The target was an archaeal ferredoxin, a member of a family of small iron–sulfur electron carriers. Its binding site was assembled from loops, helical segments and strands, and the binder was an antibody Fv.

Target sequence: MVIEKKIYRVVYSKEKCISAFTCVAFYGDRWAINNDDNKADLIGGKEESPGIWTTEFTEDELELFYKSAEVCPVFAIEIYEKDSGKKIFPVE

Starting Fv: VH: EVQLVESGGGLVQPGGSLRLSCAASGFTFSDYGIHWVRQAPGKGLEWVASIILYLDLTSYADSVKGRFTISADTSKNTAYLQMNSLRAEDTAVYYCARDMNRRIGGVIFPLYYFPYWGQGTLVTVSS VL: DIQMTQSPSSLSASVGDRVTITCRASQSISNYLAWYQQKPGKAPKLLIYSASSLQSGVPSRFSGSRSGTDFTLTISSLQPEDFATYYCQQAVSVFATFGQGTKVEIK

The two are predicted to dock like this:
């Protein structure tokens, strides 16, 4: 018996990062400091277009990804429900 | 009582080296960032370097990158600023400052406000 | 780089005057803005953090406000001990930047 979990998608706009590193402090398993450009990197992310990094994650990580986005002082980190495309963060 | 005491300033020739110390007390050293901010005579404040142990982060202003190294010795509750290849424009009073943090569920977040400063130590770079 | 443009560079005022100092950020920094007071030969003293929050021990005549990327420090009734240089600082990034300072002098 397999319990299917909801899939979410995080979208990280690296150009918006201002080096607050609050995301790294909160969720260091998925956010790391890049010393070459002094910005955060999304661990396990794929660059879908220049400066736009994404990855999918299951609802098990939603709380931590959401909080890491929420503590970012800019809107560099957005979260979507994969199937519906519904924007989870930022809240409109 | 939070205290920060700088030492190690002095007169040094261009191209020389100097190491500043920031001895800290009254708080858990590894829970806060330590920042060096300098002020040239008659001029404003310029951030120089930061060390934040709980992020494994050191950072530098472009004006000092490659010449200055910030470090810390937690057994001594002391941060250091190693200054190499000194130039006349490095002449300043050097302050160390402690930042703030916010704790949410056991996670410490930096807040880059400086409520505590040392008295400053003067570095003069002159022939 | 986030630049902080502070104005005026200096001002002259009398005891009891209302004093306003402004600071503009080159990009959005939300409310992550501090104000410091510095007297000659002394370290800076934090007055305001988070744009409008008063640091412990700071008199209530000091206040801060924000409109977009424009920030204001107000001293409602200037006192003799308030003659000093004031600095704003963006606190959104570990790469802190300060305004160039505003010297408040006795008229």
């Amino acid at each position: 018996m397999v319990i299917e979990k909801k899939i979410y998608r995080v979208v990280y706009s690296k150009e918006k990062c201002i080096s607050a590193f609050t995301c790294v402090a909160f969720y260091g398993d998925r956010w790391a400091i890049n010393n070459d450009d002094n910005k955060a990197d999304l661990i396990g992310g794929k660059e879908e277009s220049p400066g736009i990094w994404t990855t999918e994650f299951t609802e098990d990580e939603l709380e931590l990804f959401y909080k890491s986005a929420e503590v970012c002082p800019v809107f560099a980190i957005e979260i979507y429900e994969k199937d519906s495309g519904k924007k989870i963060f930022p809240v409109e | 009582e939070v205290q920060l005491v700088e030492s190690g300033g002095g007169l040094v020739q261009p191209g020389g080296s100097l190491r500043l110390s920031c001895a800290a007390s009254g708080f858990t050293f590894s829970d806060y960032g330590i920042h060096w901010v300098r002020q040239a005579p008659g001029k404003g404040l310029e951030w120089v370097a930061s060390i934040i142990l709980y992020l494994d982060l050191t950072s530098y202003a472009d004006s000092v990158k490659g010449r200055f190294t910030i470090s810390a010795d937690t057994s001594k509750n002391t941060a250091y600023l190693q200054m190499n290849s000194l130039r006349a424009e490095d002449t300043a009073v050097y302050y160390c400052a402690r930042d703030m943090n916010r704790r949410i569920g056991g996670v410490i977040f930096p807040l880059y406000y400086f409520p505590y400063w040392g008295q400053g130590t003067l570095v003069t770079v002159s022939s | 780089d986030i630049q902080m443009t502070q104005s005026p560079s200096s001002l002259s005022a009398s005891v009891g005057d209302r004093v306003t100092i402004t600071c503009r950020a080159s990009q959005s920094i939300s409310n992550y803005l501090a104000w410091y007071q510095q007297k000659p030969g002394k370290a800076p003293k934090l007055l305001i953090y988070s744009a409008s929050s008063l640091q412990s021990g700071v008199p209530s005549r000091f206040s801060g406000s924000r409109s977009g990327t424009d920030f204001t420090l107000t001293i409602s009734s200037l006192q003799p001990e308030d003659f000093a240089t004031y600095y704003c600082q963006q606190a959104v990034s570990v790469f802190a930047t300060f305004g160039q300072g505003t010297k408040v002098e006795i008229k």

Heavy- and light-chain residues are prefixed H: and L: and numbered sequentially along each chain; target residues have no prefix. Every structure and effect described here was predicted by computation, not measured. Each mutant was built on and compared with the baseline, the best design up to that point.

The first mutant was H:F109I/H:Y112E/L:S93L. In CDR-H3, H:F109 lay against T22, A25, F26 and V71, while H:Y112 contacted A20 and hydrogen-bonded to its backbone; L:S93 in CDR-L3 bonded to the I18 backbone. A large loss was predicted, and the complex could not be modelled reliably. Removing two aromatic rings and a serine hydroxyl together probably stripped away too much support.

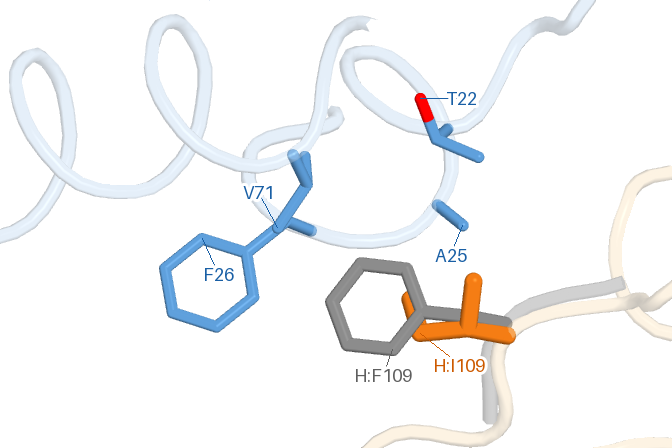
H:F109I superposed on the baseline pose near T22, A25, F26 and V71, with old side chains gray, new ones orange and target residues blue. Each close-up shows one of several predicted models, with close polar atoms joined by dashes; some don't hold up in repeat predictions, and the text doesn't count them.

L:S93A/L:F95L altered the serine bonded to I18 and the CDR-L3 phenylalanine resting on S19 and N38. The pair was predicted to be very damaging, leaving the binding mode uncertain. Alanine has no hydroxyl and leucine no flat ring, and either deficit could have mattered.

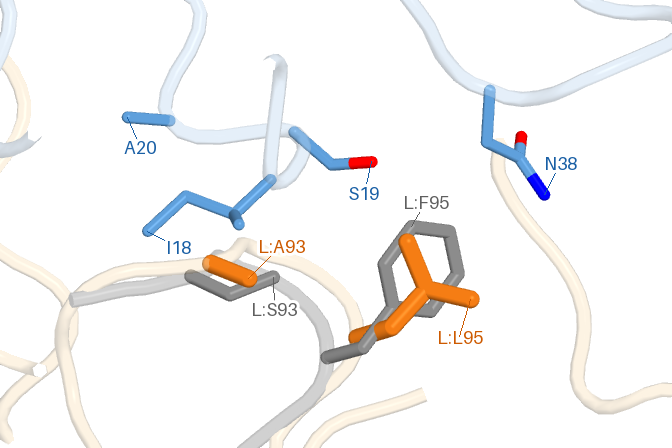
L:S93A/L:F95L with I18, S19, A20 and N38.

In H:L57A/L:V94P, the original CDR-H2 leucine touched F21 and I33, and the CDR-L3 valine touched F21 and shared a main-chain hydrogen bond with S19. The result was a large predicted loss, with no dependable placement. Proline lacks an amide hydrogen and restricts the backbone, so it may have disrupted the pairing with S19.

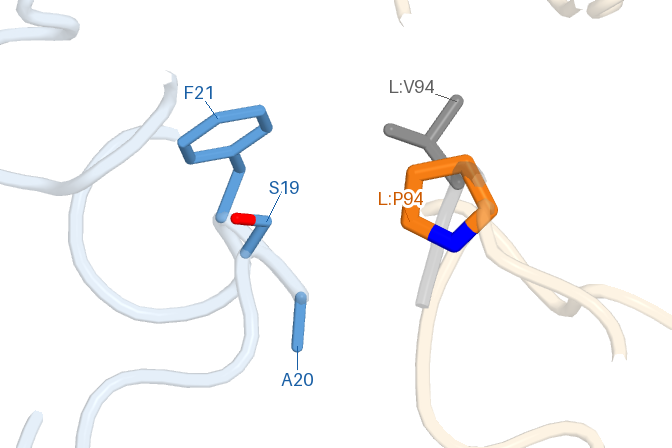
L:V94P with S19, A20 and F21.

H:L57F/L:V92L enlarged the same leucine and the CDR-L3 valine that sat against I18 and P73. These replacements were predicted to be very harmful, and no convincing complex emerged. Both remained hydrophobic, which suggested a problem of size or shape.

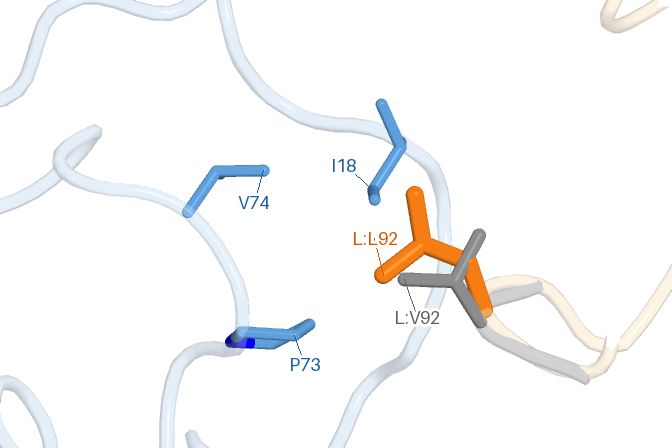
L:V92L superposed on the baseline pose near I18, P73 and V74.

H:R102S/H:I104E changed two CDR-H3 residues that had no persistent contact with the target. This gave a predicted gain and became the baseline. Neither new residue engaged the target steadily, but H:L55 reached V24, H:P110 reached T22 and L:I2 reached I18, while H:V107 left F26 and H:F109 left T22 and A25. Direct contacts did not explain the gain; the loop's altered charge or conformation may have contributed.

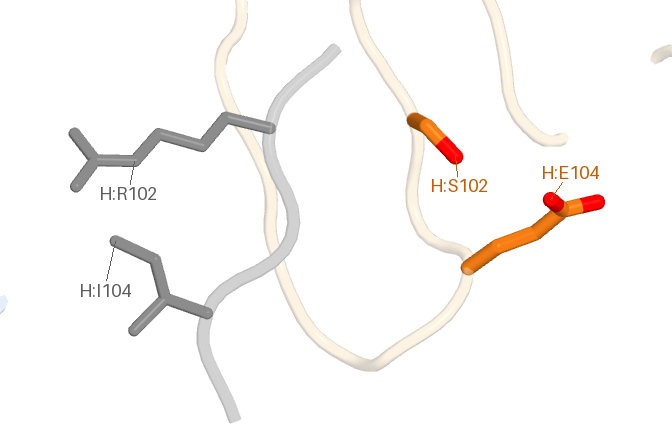
H:R102S/H:I104E with the old binder superposed on the new pose and no target residue close enough to draw.

Next came L:Y32F/L:V94F, at the CDR-L1 tyrosine lying on P73 and the valine contacting S19 and F21. The mutant was predicted to be harmful. L:F32 only grazed P73, and L:F94 covered S19, F21 and N38 without the main-chain bond. H:S59 gained a hydrogen bond to N38 and H:V107 met A25 and F26, but H:P110, L:I2 and L:F95 parted from T22, I18 and N38, respectively. The added contacts apparently did not make up for those surrendered.

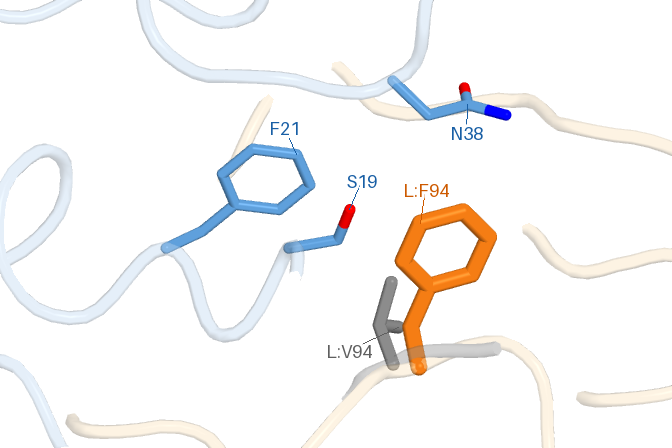
L:V94F with S19, F21 and N38.

H:P110F/L:S28R replaced the CDR-H3 proline on T22 and a CDR-L1 serine at the fringe of I18. A loss was predicted. H:F110 found no lasting partner and L:R28 remained marginal, so the cost may have come from losing the proline's contact or its restraint on the loop.

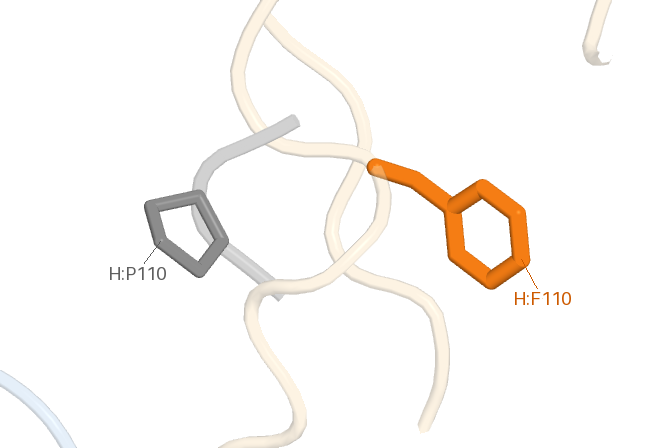
H:P110F with the old binder superposed on the new pose and no target residue close enough to draw.

H:L55Y/H:I108F/L:S93E involved the CDR-H2 leucine on V24 and A25, the CDR-H3 isoleucine on F26, and the serine bonded to I18. The combination was predicted to be severely damaging, and its orientation was unresolved. The rings may have crowded the helical surface, and glutamate could not donate a hydrogen bond as serine could.

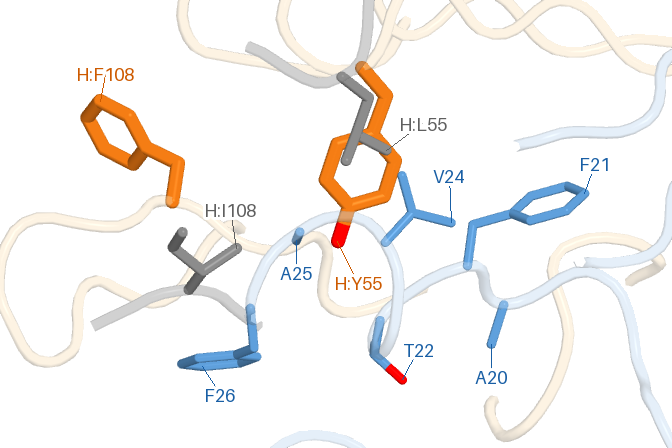
H:L55Y/H:I108F with A20, F21, T22, V24, A25 and F26.

H:S59T/H:F109Y made conservative replacements in CDR-H2 and CDR-H3, where neither baseline residue held a steady contact. The pair was predicted to be advantageous and was carried forward. H:T59 stayed free, but H:Y109 settled against T22, F26 and V71. H:V107 returned to F26, and H:E104 both contacted F26 and formed a salt bridge with K67. CDR-H3 thus seemed better seated, although the two replacements were not tested separately.

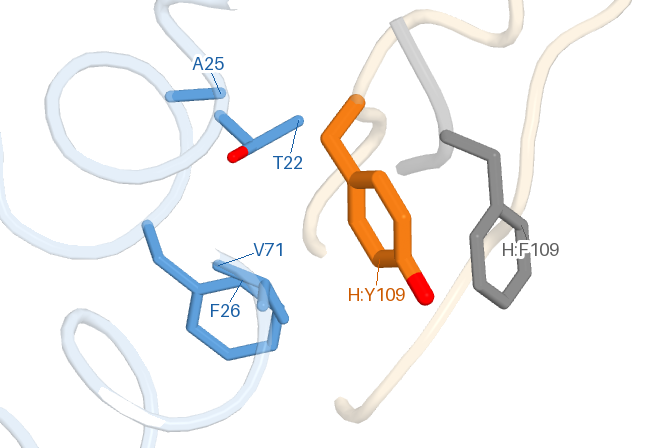
H:F109Y with T22, A25, F26 and V71.

H:E104I/L:V92W exchanged that glutamate, now on F26 and K67, and the valine on I18 and P73. A large predicted loss followed, without a trustworthy model of the complex. Isoleucine could not form the salt bridge, and tryptophan may have been too bulky for the valine's place.

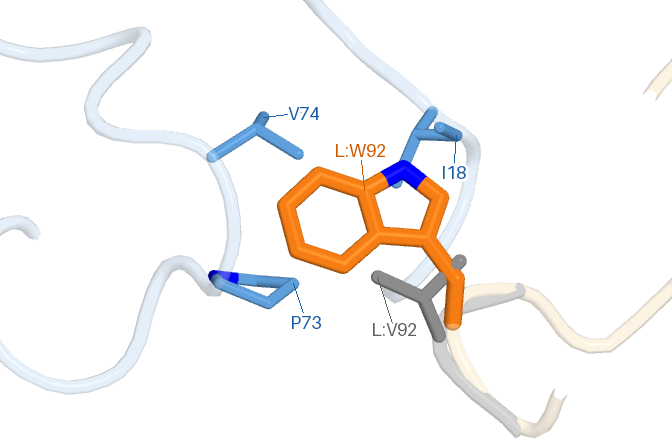
L:V92W superposed on the baseline pose near I18, P73 and V74.

L:V92Y/L:F95Y put tyrosines at the CDR-L3 positions facing I18 and P73, and S19 and N38. This was predicted to be highly damaging, and the Fv had no well-defined position. Extra bulk or an unsatisfied hydroxyl could have been responsible.

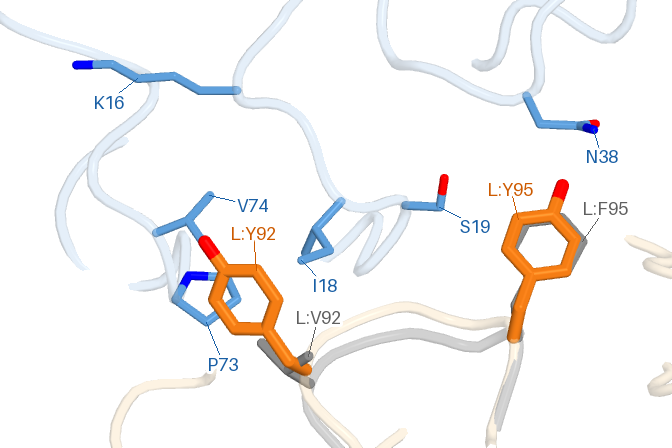
L:V92Y/L:F95Y superposed on the baseline pose near K16, I18, S19, N38, P73 and V74.

In H:Y112L/L:V92T, the tyrosine bonded to A20 was replaced along with the valine on I18 and P73. The predicted loss was large and the interface indeterminate. Leucine offered no side-chain hydrogen bond, while threonine kept valine's shape but brought polarity to a hydrophobic patch; either may have hurt.

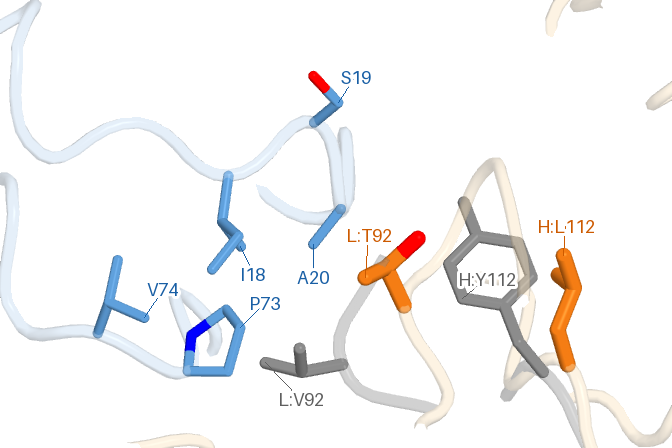
H:Y112L/L:V92T superposed on the baseline pose near I18, S19, A20, P73 and V74.

H:E104N/H:Y112G altered the CDR-H3 partners of F26 and K67, and of A20. The mutant was predicted to be very harmful and could not be placed with confidence. Losing both the charge and the tyrosine side chain probably loosened the loop at separate points.

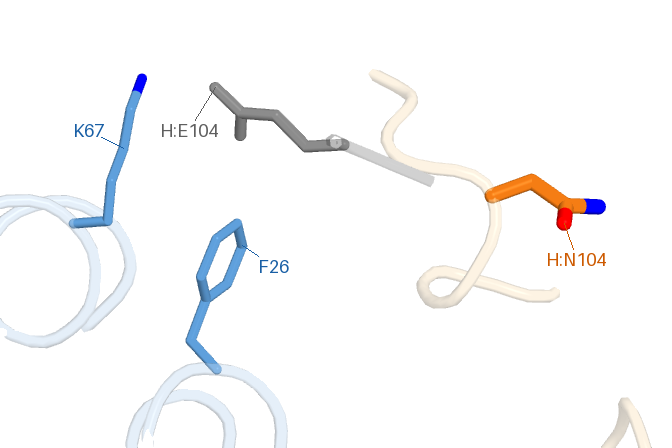
H:E104N superposed on the baseline pose near F26 and K67.

L:Q27W/L:V94Q changed a CDR-L1 glutamine that skimmed I18 and the valine contacting S19 and F21. It brought a large predicted loss. L:W27 merely brushed V74. L:Q94 still touched F21 and bonded to the S19 backbone, but no longer through its own main chain. As with proline and phenylalanine here, disturbed backbone pairing was a plausible cause.

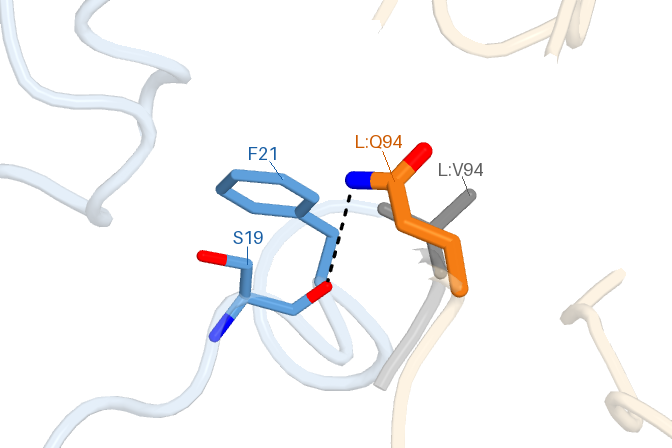
L:V94Q with S19 and F21.

H:P110L/H:Y112F/L:S93H replaced a proline now only just reaching A20 and T22, the tyrosine bonded to A20, and the serine that touched and bonded to I18. The set was predicted to be strongly damaging, with no reliable geometry. Phenylalanine preserved the ring, so the missing hydroxyl may have mattered, though the other replacements could equally account for the result.

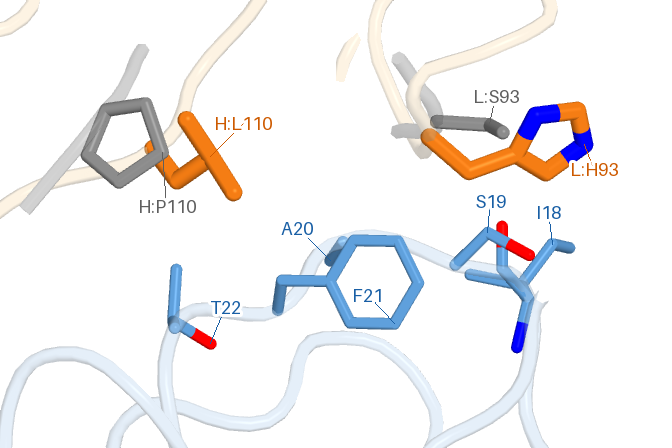
H:P110L/L:S93H superposed on the baseline pose near I18, S19, A20, F21 and T22.

H:V107H/H:Y112R/L:V92T affected the residues on F26, on A20, and on I18 and P73, respectively. A large loss was predicted, and the arrangement of the complex remained unclear. Arginine can donate hydrogen bonds but perhaps could not reproduce the tyrosine's fit, and threonine again put a hydroxyl at a nonpolar contact.

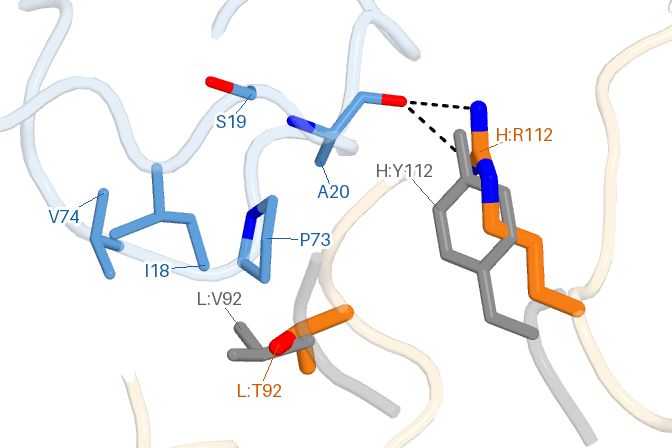
H:Y112R/L:V92T with I18, S19, A20, P73 and V74.

H:L57G/H:V107D/H:F114L changed the leucine on F21 and I33, the valine on F26, and a CDR-H3 phenylalanine without steady target contact. It was predicted to be helpful and became the baseline. H:G57 barely reached I33, H:D107 kept the F26 contact, and H:L114 remained uninvolved. H:L55 now met I33, H:T59 met F21, and H:T58 hydrogen-bonded to N35. The light chain gave up the L:I2 contact with I18, the L:Y32 contact with P73 and the L:S93 bond to I18. Glycine may have let CDR-H2 settle closer, with its neighbors taking over the leucine's partners, but no replacement was isolated.

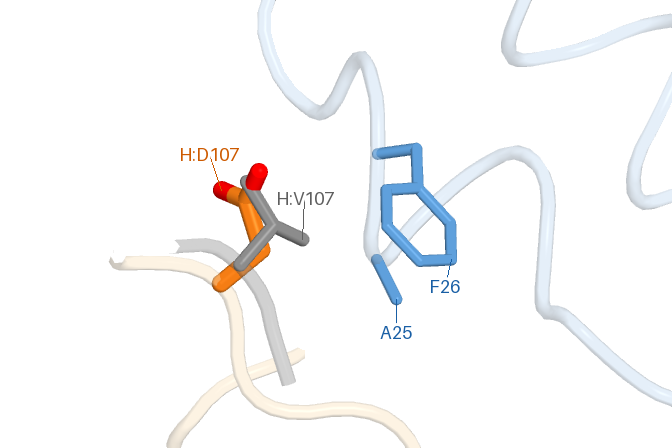
H:V107D with A25 and F26.

This mutant was the best overall, a large predicted gain over the start with a confidently modelled interface. It carried H:L57G/H:S59T/H:R102S/H:I104E/H:V107D/H:F109Y/H:F114L and an unchanged light chain.

Final Fv: VH: EVQLVESGGGLVQPGGSLRLSCAASGFTFSDYGIHWVRQAPGKGLEWVASIILYLDGTTYADSVKGRFTISADTSKNTAYLQMNSLRAEDTAVYYCARDMNSREGGDIYPLYYLPYWGQGTLVTVSS VL: DIQMTQSPSSLSASVGDRVTITCRASQSISNYLAWYQQKPGKAPKLLIYSASSLQSGVPSRFSGSRSGTDFTLTISSLQPEDFATYYCQQAVSVFATFGQGTKVEIK

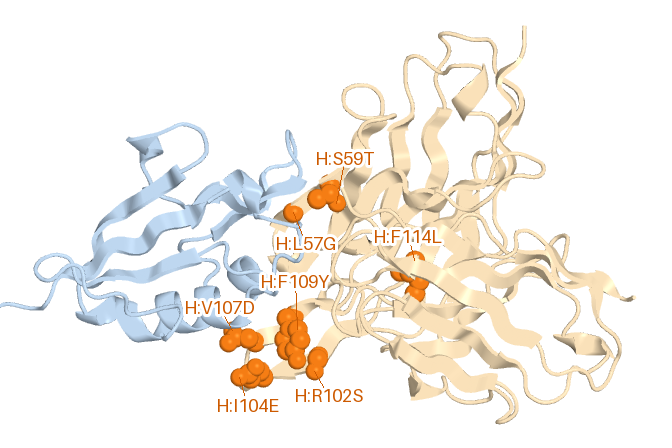
The final complex, with the target pale blue, the binder pale orange and side chains differing from the start as orange spheres.

Overall, the predictions favored a close fit to the target's I18–F21 loop. This came from a compact nonpolar L:V92 on I18 and P73, L:V94 paired with the S19 backbone, an aromatic L:F95 on S19 and N38, and H:Y112 supplying a ring and a hydrogen bond at A20. A small L:S93 lay on S19, although its bond to I18 proved dispensable. On the helical surface, they favored an aliphatic H:L55 across V24, A25 and nearby I33, with H:Y109, H:D107 and H:E104 around F26 and the glutamate's charge opposite K67. Glycine at H:57 was accompanied by H:T59 on F21 and N38, and by polar contacts from H:T58 to N35 and from framework H:Y60 and H:K65 to N38 and D36.

The changes to avoid were bulkier or polar residues at L:92 and L:94, replacement of L:S93, L:F95 or H:Y112, and loss of the acid at H:104. Because every mutant combined replacements, these preferences were inferred from recurring patterns rather than established position by position.